# Antibody Fv variants against a DUF600 family protein

The target was a DUF600 family protein from Actinopolymorpha, possibly a single domain of it.

Target sequence: MADQADLYQQIGQALVDELPEDGWESVKVTCYMVTVVTEFRGTLVRSGGEEDFTPPAATIYYPFKQLREETYEPGKGAWFTATFRMSATGSFSIDYDYDSKPDLRPEPLDETWFDDLETYPRDPELIPAWMPRPDR

Starting Fv, with each chain numbered sequentially: VH: QVQLVQSGAEVKKPGSSVKVSCKASGGSFRKYLYSWVRQAPGQGLEWMGGILLIRGITNYAQKFQGRVTITADESTSTAYMELSSLRSEDTAVYYCAREGLLAMSSDAIWGQGTMVTVSS VL: DIQMTQSPSTLSASVGDRVTITCRASRDVDNNLAWYQQKPGKAPKLLIYLAYYLKSGVPSRFSGSGSGTEFTLTISSLQPDDFATYYCQQFDEDGIYTFGGGTKVEIK

All structures and binding effects below were predicted computationally and are not experimental findings.

## The CDR-H3 tip and surrounding loops

The predicted effect of heavy Lys31 to Asn with heavy Leu102 to Val was strongly unfavorable. In the starting design, CDR-H1 Lys31 formed a salt bridge with target Asp17. CDR-H3 Leu102 packed against target Tyr8, Gln9, Phe84, Met86 and Phe92, and its backbone hydrogen-bonded to Gln9. The variant had no reliable pose, so the lost charge and the shorter hydrophobic side chain could each have been responsible.

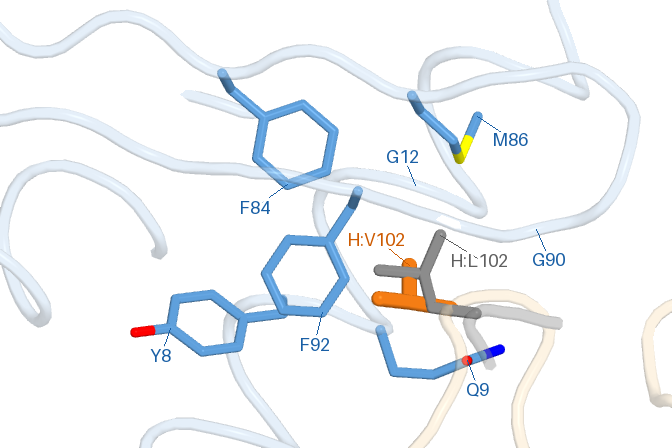
Heavy Leu102 to Val near target Tyr8, Met86 and Phe92, with the old side chain gray, the new one orange and target residues blue. The close-ups each come from a single predicted structure, whose polar contacts are dashed; the text goes by what most predictions agree on, which may be fewer bonds.

Incorporating light Gly95 to Glu was expected to reduce affinity sharply. This CDR-L3 glycine had no persistent target contact, yet replacing it left the binding mode uncertain. Contacts did not explain the result; the loop may have needed glycine's flexibility or small size.

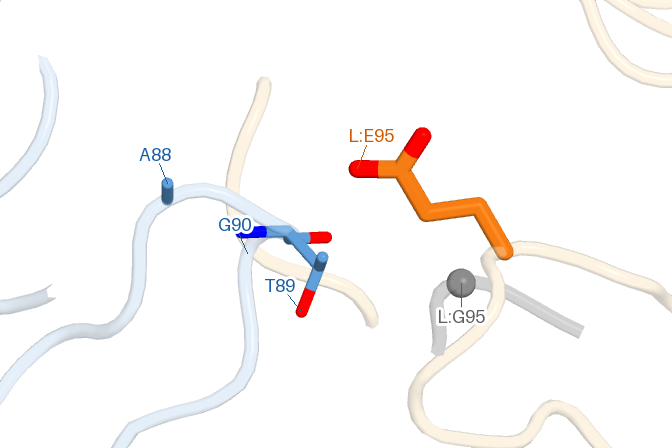
Light Gly95 to Glu near target Ala88, Thr89 and Gly90.

The predicted effect of heavy Leu102 to Phe was much weaker binding. Leucine had occupied a largely hydrophobic pocket between the target's helix and strands, whereas phenylalanine gave no dependable complex. Because both are nonpolar, the larger, rigid ring was probably a poor fit.

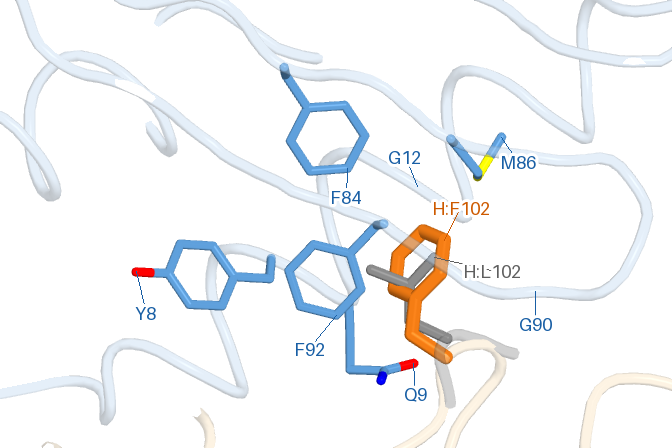
Heavy Leu102 to Phe among target Tyr8, Phe84, Met86 and Phe92.

In the heavy Leu102 to Glu variant, the modelled interaction was greatly weakened. Leucine's packing again gave way to an uncertain pose. Burying a carboxylate among aromatic and methionine side chains would cost hydration with little in return. The starting design remained the current lead.

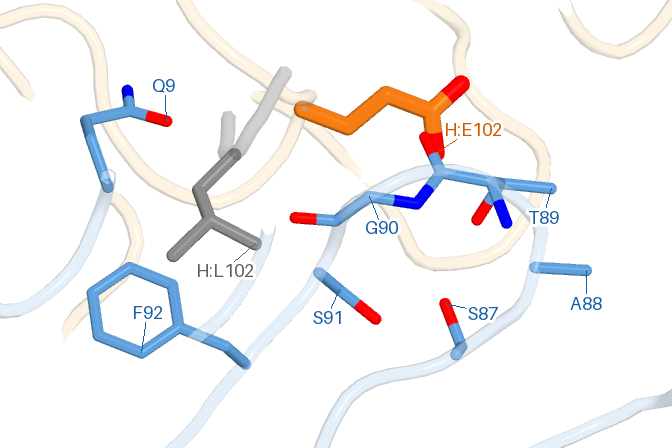
Heavy Leu102 to Glu, overlaid on the earlier pose near target Gln9, Gly90 and Phe92.

With heavy Ile57 to Leu and heavy Leu101 to Phe, the Fv was predicted to bind better. Position 57 in CDR-H2 only grazed the target with either residue. In CDR-H3, Leu101 had packed against target Gln13, Val16 and Met86. Phe101 covered Val16, Trp24, Met86, Ala88 and Gly90, kept the backbone hydrogen bond to Gln9 and added one to Gln13. The heavy Lys31 backbone also bonded to Gln13, while heavy Arg30 lost its salt bridge with target Glu21. Broader nonpolar coverage by the ring was a plausible cause, although neither substitution was tested alone. This variant became the current lead.

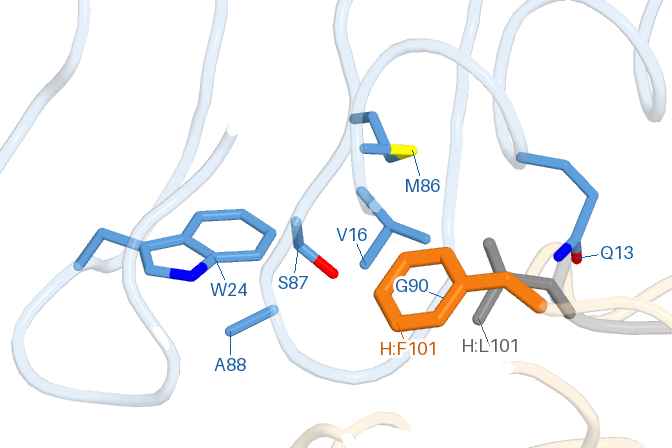
Heavy Leu101 to Phe beside target Val16, Trp24, Met86 and Ala88.

## CDR-H3 and the light-chain loops

The computed effect of light Ser56 to Gly on binding was essentially neutral. This CDR-L2 serine had packed against target Asp3 and bonded to it through the backbone; glycine retained only the hydrogen bond. Heavy Asp107 also ceased to lie near the like-charged target Asp6. These small changes may have offset each other, and the substitution was not retained.

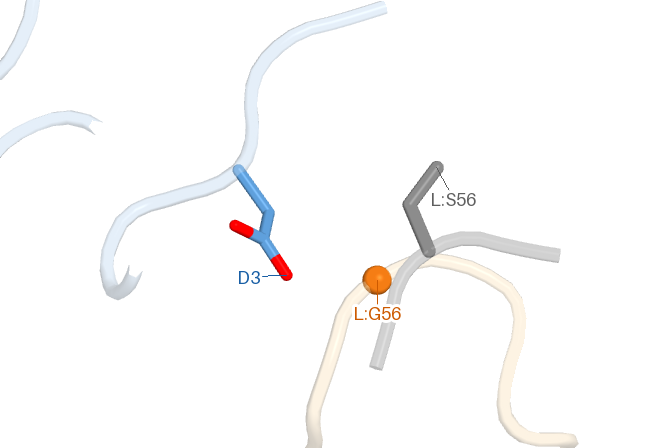
Light Ser56 to Gly beside target Asp3.

Incorporating heavy Leu102 to Asn with heavy Asp107 to Ser was predicted to lower affinity severely. Leu102 had filled its pocket, now also touching target Gly12, and Asp107 had sat near target Asp6. No well-defined complex emerged. Any relief of charge repulsion was presumably outweighed by placing a polar amide in the pocket, but the two effects were not separated.

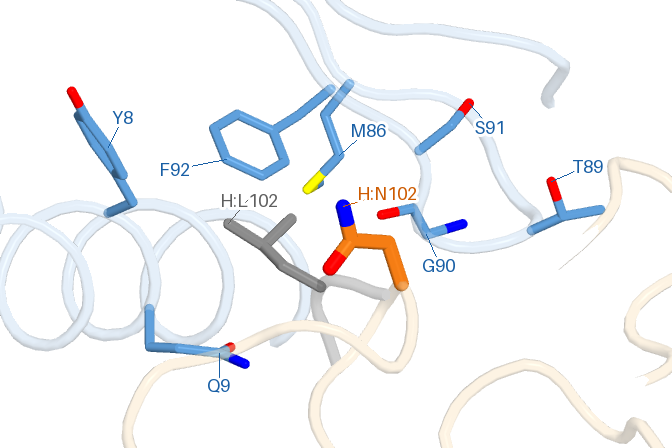
Heavy Leu102 to Asn, overlaid on the earlier pose near target Tyr8, Met86 and Phe92.

Light Asn32 to Phe was expected to leave binding neither stronger nor weaker. The CDR-L1 asparagine had no stable contact, whereas the ring packed against target Ser91 and Phe92, and heavy Arg30 regained its salt bridge with Glu21. However, light Lys55 lost a salt bridge with target Asp3, and light Ser56 lost its packing there. Gains and losses apparently balanced, and the current lead was unchanged.

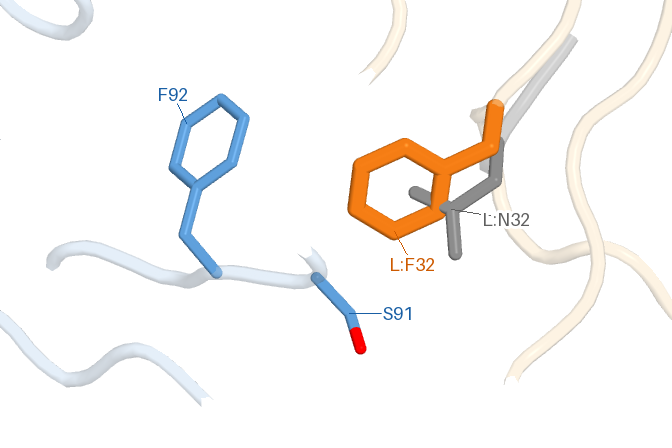
Light Asn32 to Phe beside target Ser91 and Phe92.

In the light Phe91 to Leu variant, the predicted interaction was strengthened. Both side chains at this CDR-L3 position packed against target Ser91, so the contact changes lay elsewhere. Heavy Ser105 gained a hydrogen bond to target Gln9 and packing against Phe92, and light Lys55 reached target Ala5. Heavy Met104 gave up its contacts with Ala5, Tyr8 and Gln9. The smaller leucine may have allowed CDR-H3 to settle differently, and the variant became the current lead.

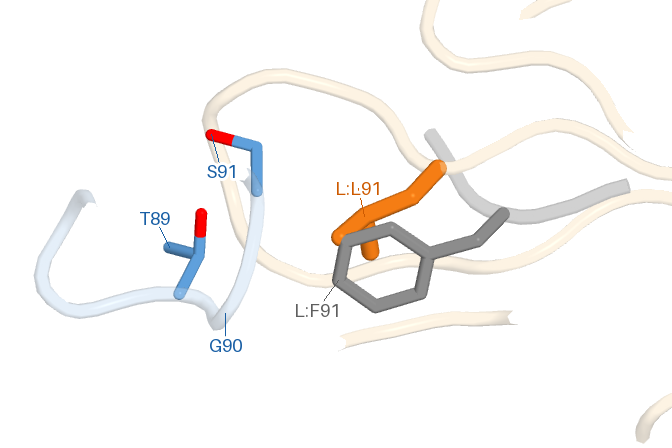
Light Phe91 to Leu near target Thr89, Gly90 and Ser91.

With heavy Ser105 to Gly, the Fv was expected to bind worse. Glycine kept neither the serine's hydrogen bond to target Gln9 nor its packing against Phe92. Heavy Met104 returned to Ala5, Tyr8 and Gln9, and light Lys55 lost its contact with Ala5. This reversal suggested that the serine helped hold the preferred CDR-H3 arrangement, so it was kept.

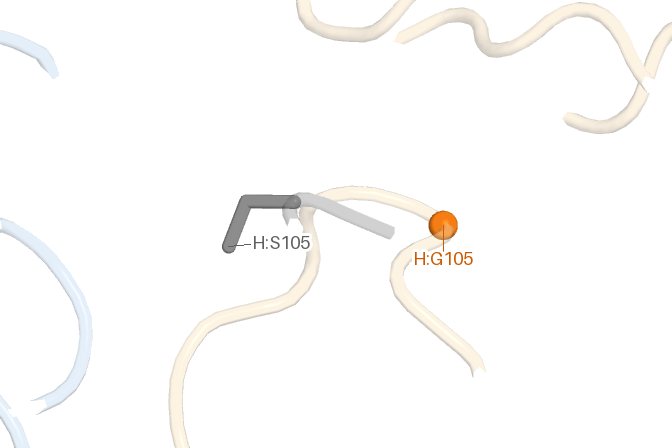
Heavy Ser105 to Gly, with the previous binder overlaid on the new pose and no target residue close enough to draw.

The predicted effect of light Ser56 to Gly, now made alongside light Leu91, was favorable. In this background serine only packed against target Asp3, so glycine's backbone hydrogen bond to it was a gain. The earlier background had already possessed that bond, which could explain why the same substitution had been neutral there. Gly56 was carried into the current lead.

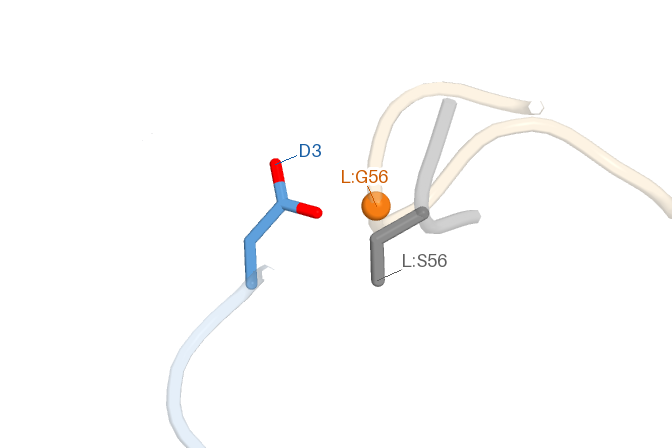
Light Ser56 to Gly in the light Leu91 background, beside target Asp3.

## Contacts around the central pocket

Incorporating light Asn32 to Leu was computed to reduce affinity greatly. Asparagine had only brushed target Ser91 and Phe92, but leucine left the complex without a reliable pose. Such marginal contacts did not account for the loss. Nor was bulk alone a sufficient explanation, since phenylalanine had been tolerated in an earlier background.

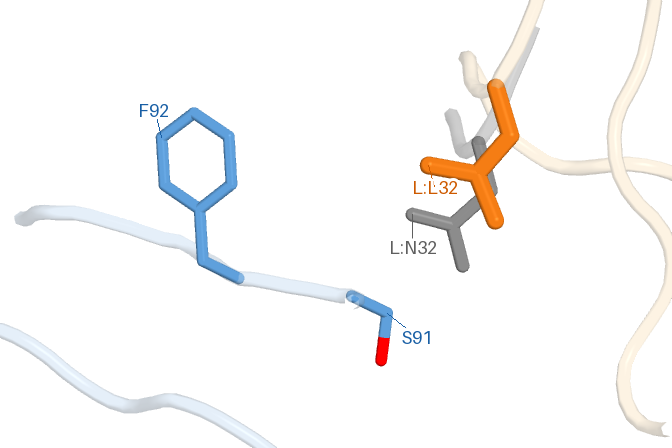
Light Asn32 to Leu near target Ser91 and Phe92.

The expected effect of light Asn32 to Arg with light Tyr49 to Arg was much weaker binding. Arg32 made no lasting contact. Framework Tyr49 had packed against target Ala5 and Tyr8; Arg49 kept Ala5 and formed salt bridges with Asp3 and Asp6. Despite some new packing elsewhere, light Lys55 lost its bridge to Asp3, and heavy Phe101 and Ser106 lost hydrogen bonds to target Gln9. Arg49 may have competed with Lys55 while sacrificing aromatic packing, though Arg32 could also have contributed.

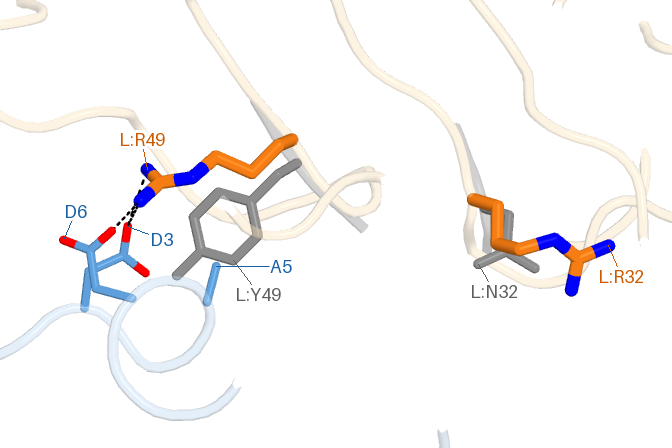
Light Tyr49 to Arg and Asn32 to Arg, with the previous binder overlaid on the new pose and target Asp3, Ala5 and Asp6 drawn.

In the variant combining heavy Phe101 to Leu and heavy Leu102 to Gly, the modelled interaction was severely weakened. Phe101 had covered target Val16, Met86, Ala88 and Gly90, while Leu102 filled the adjoining pocket. No binding mode could be assigned with confidence afterwards. Because the starting design had accommodated Leu101, emptying the pocket was the more probable cause, although Gly102 was not tested alone.

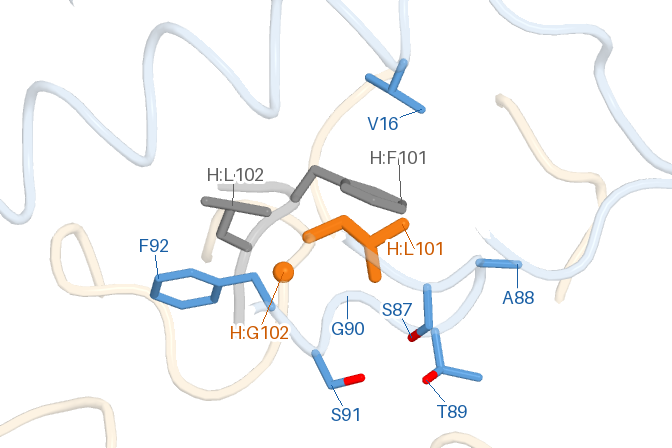
Heavy Phe101 to Leu and Leu102 to Gly, overlaid on the earlier pose near target Val16, Gly90 and Phe92.

With heavy Ile54 to Val, the Fv was predicted to bind worse. The CDR-H2 isoleucine had packed against target Val16, whereas valine only skimmed Val16 and Glu21. One carbon shorter, it probably lacked the reach to maintain this hydrophobic contact.

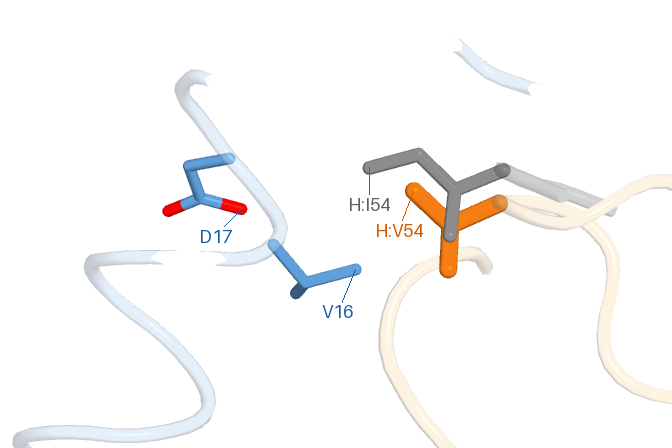
Heavy Ile54 to Val near target Val16 and Asp17.

The computed effect of light Leu50 to Tyr on binding was unfavorable. This CDR-L2 leucine had rested against target Phe92, but tyrosine contacted Ser93 instead. The longer ring apparently could not take leucine's place, exchanging a nonpolar partner for a small polar one.

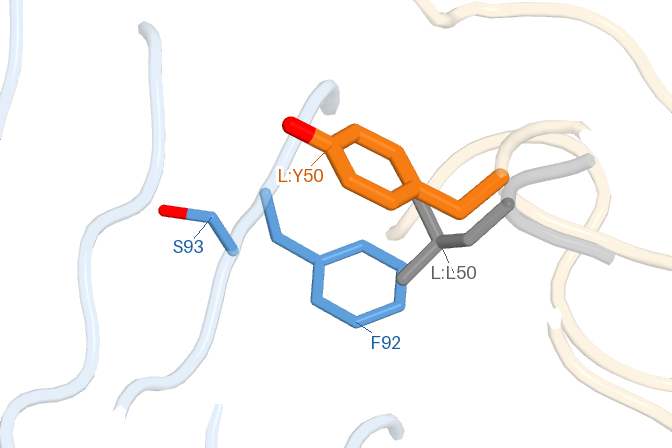
Light Leu50 to Tyr beside target Phe92 and Ser93.

Incorporating light Lys55 to Gln was expected to cut affinity sharply. The CDR-L2 lysine had bridged target Asp3 and Asp6 and packed against Ala5; glutamine retained only a slight contact with Asp3. Heavy Asp107 again lay near Asp6, heavy Ser105 lost its packing on Phe92, and heavy Ser106 lost its bond to Gln9. The positive charge probably both anchored this acidic patch and helped position CDR-H3.

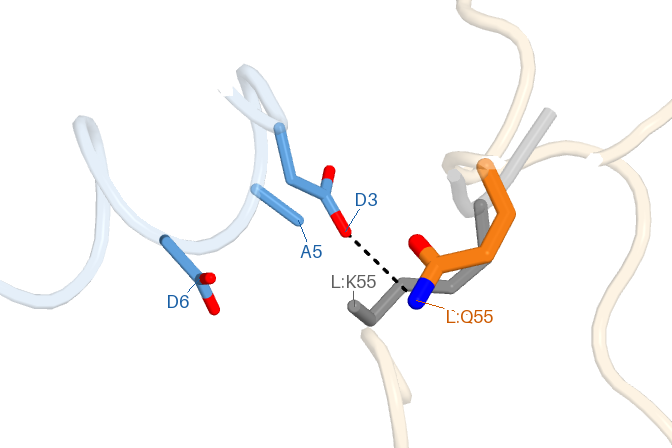
Light Lys55 to Gln near target Asp3, Ala5 and Asp6.

## The complete interface

The best design carried heavy Ile57 to Leu, heavy Leu101 to Phe, light Ser56 to Gly and light Phe91 to Leu. It had a confidently modelled interface and was predicted to bind far better than the starting Fv.

Final sequences: VH: QVQLVQSGAEVKKPGSSVKVSCKASGGSFRKYLYSWVRQAPGQGLEWMGGILLIRGLTNYAQKFQGRVTITADESTSTAYMELSSLRSEDTAVYYCAREGFLAMSSDAIWGQGTMVTVSS VL: DIQMTQSPSTLSASVGDRVTITCRASRDVDNNLAWYQQKPGKAPKLLIYLAYYLKGGVPSRFSGSGSGTEFTLTISSLQPDDFATYYCQQLDEDGIYTFGGGTKVEIK

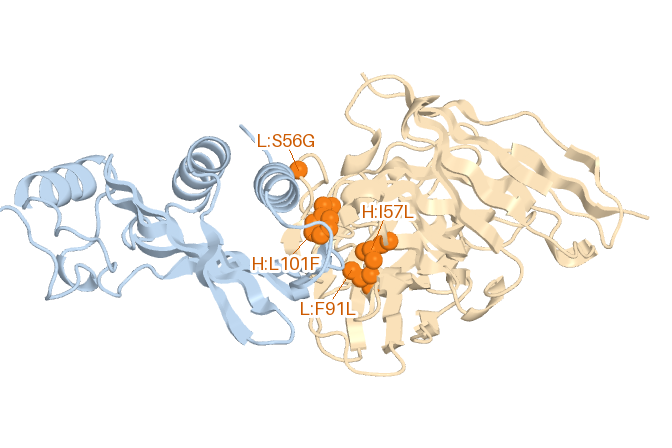
The final complex, with the target pale blue, the binder pale orange and side chains differing from the start shown as orange spheres.

The predictions favored a hydrophobic CDR-H3 tip, with leucine at heavy 102 in the pocket lined by target Tyr8, Phe84, Met86 and Phe92. Every variant that replaced this leucine fared far worse. Phenylalanine at heavy 101 appeared to suit the neighboring Val16 and Met86 surface, supported by isoleucine at heavy 54 and, against target Phe92, leucine at light 50. Target Gln9 took hydrogen bonds from the CDR-H3 backbone and from heavy Ser105 and Ser106.

At the acidic edges, the models favored a positive charge at light 55 for target Asp3 and Asp6, and retained heavy Lys31 opposite Asp17. Leucine was preferred at light 91 and, in that background, glycine at light 56. The predictions argued against enlarging or charging heavy 102, shortening heavy 54, neutralizing light 55, and introducing glycine at heavy 105, tyrosine at light 50, glutamate at light 95 or leucine at light 32. Paired arginines at light 32 and 49 were also disfavored, their new salt bridges coinciding with the loss of established contacts.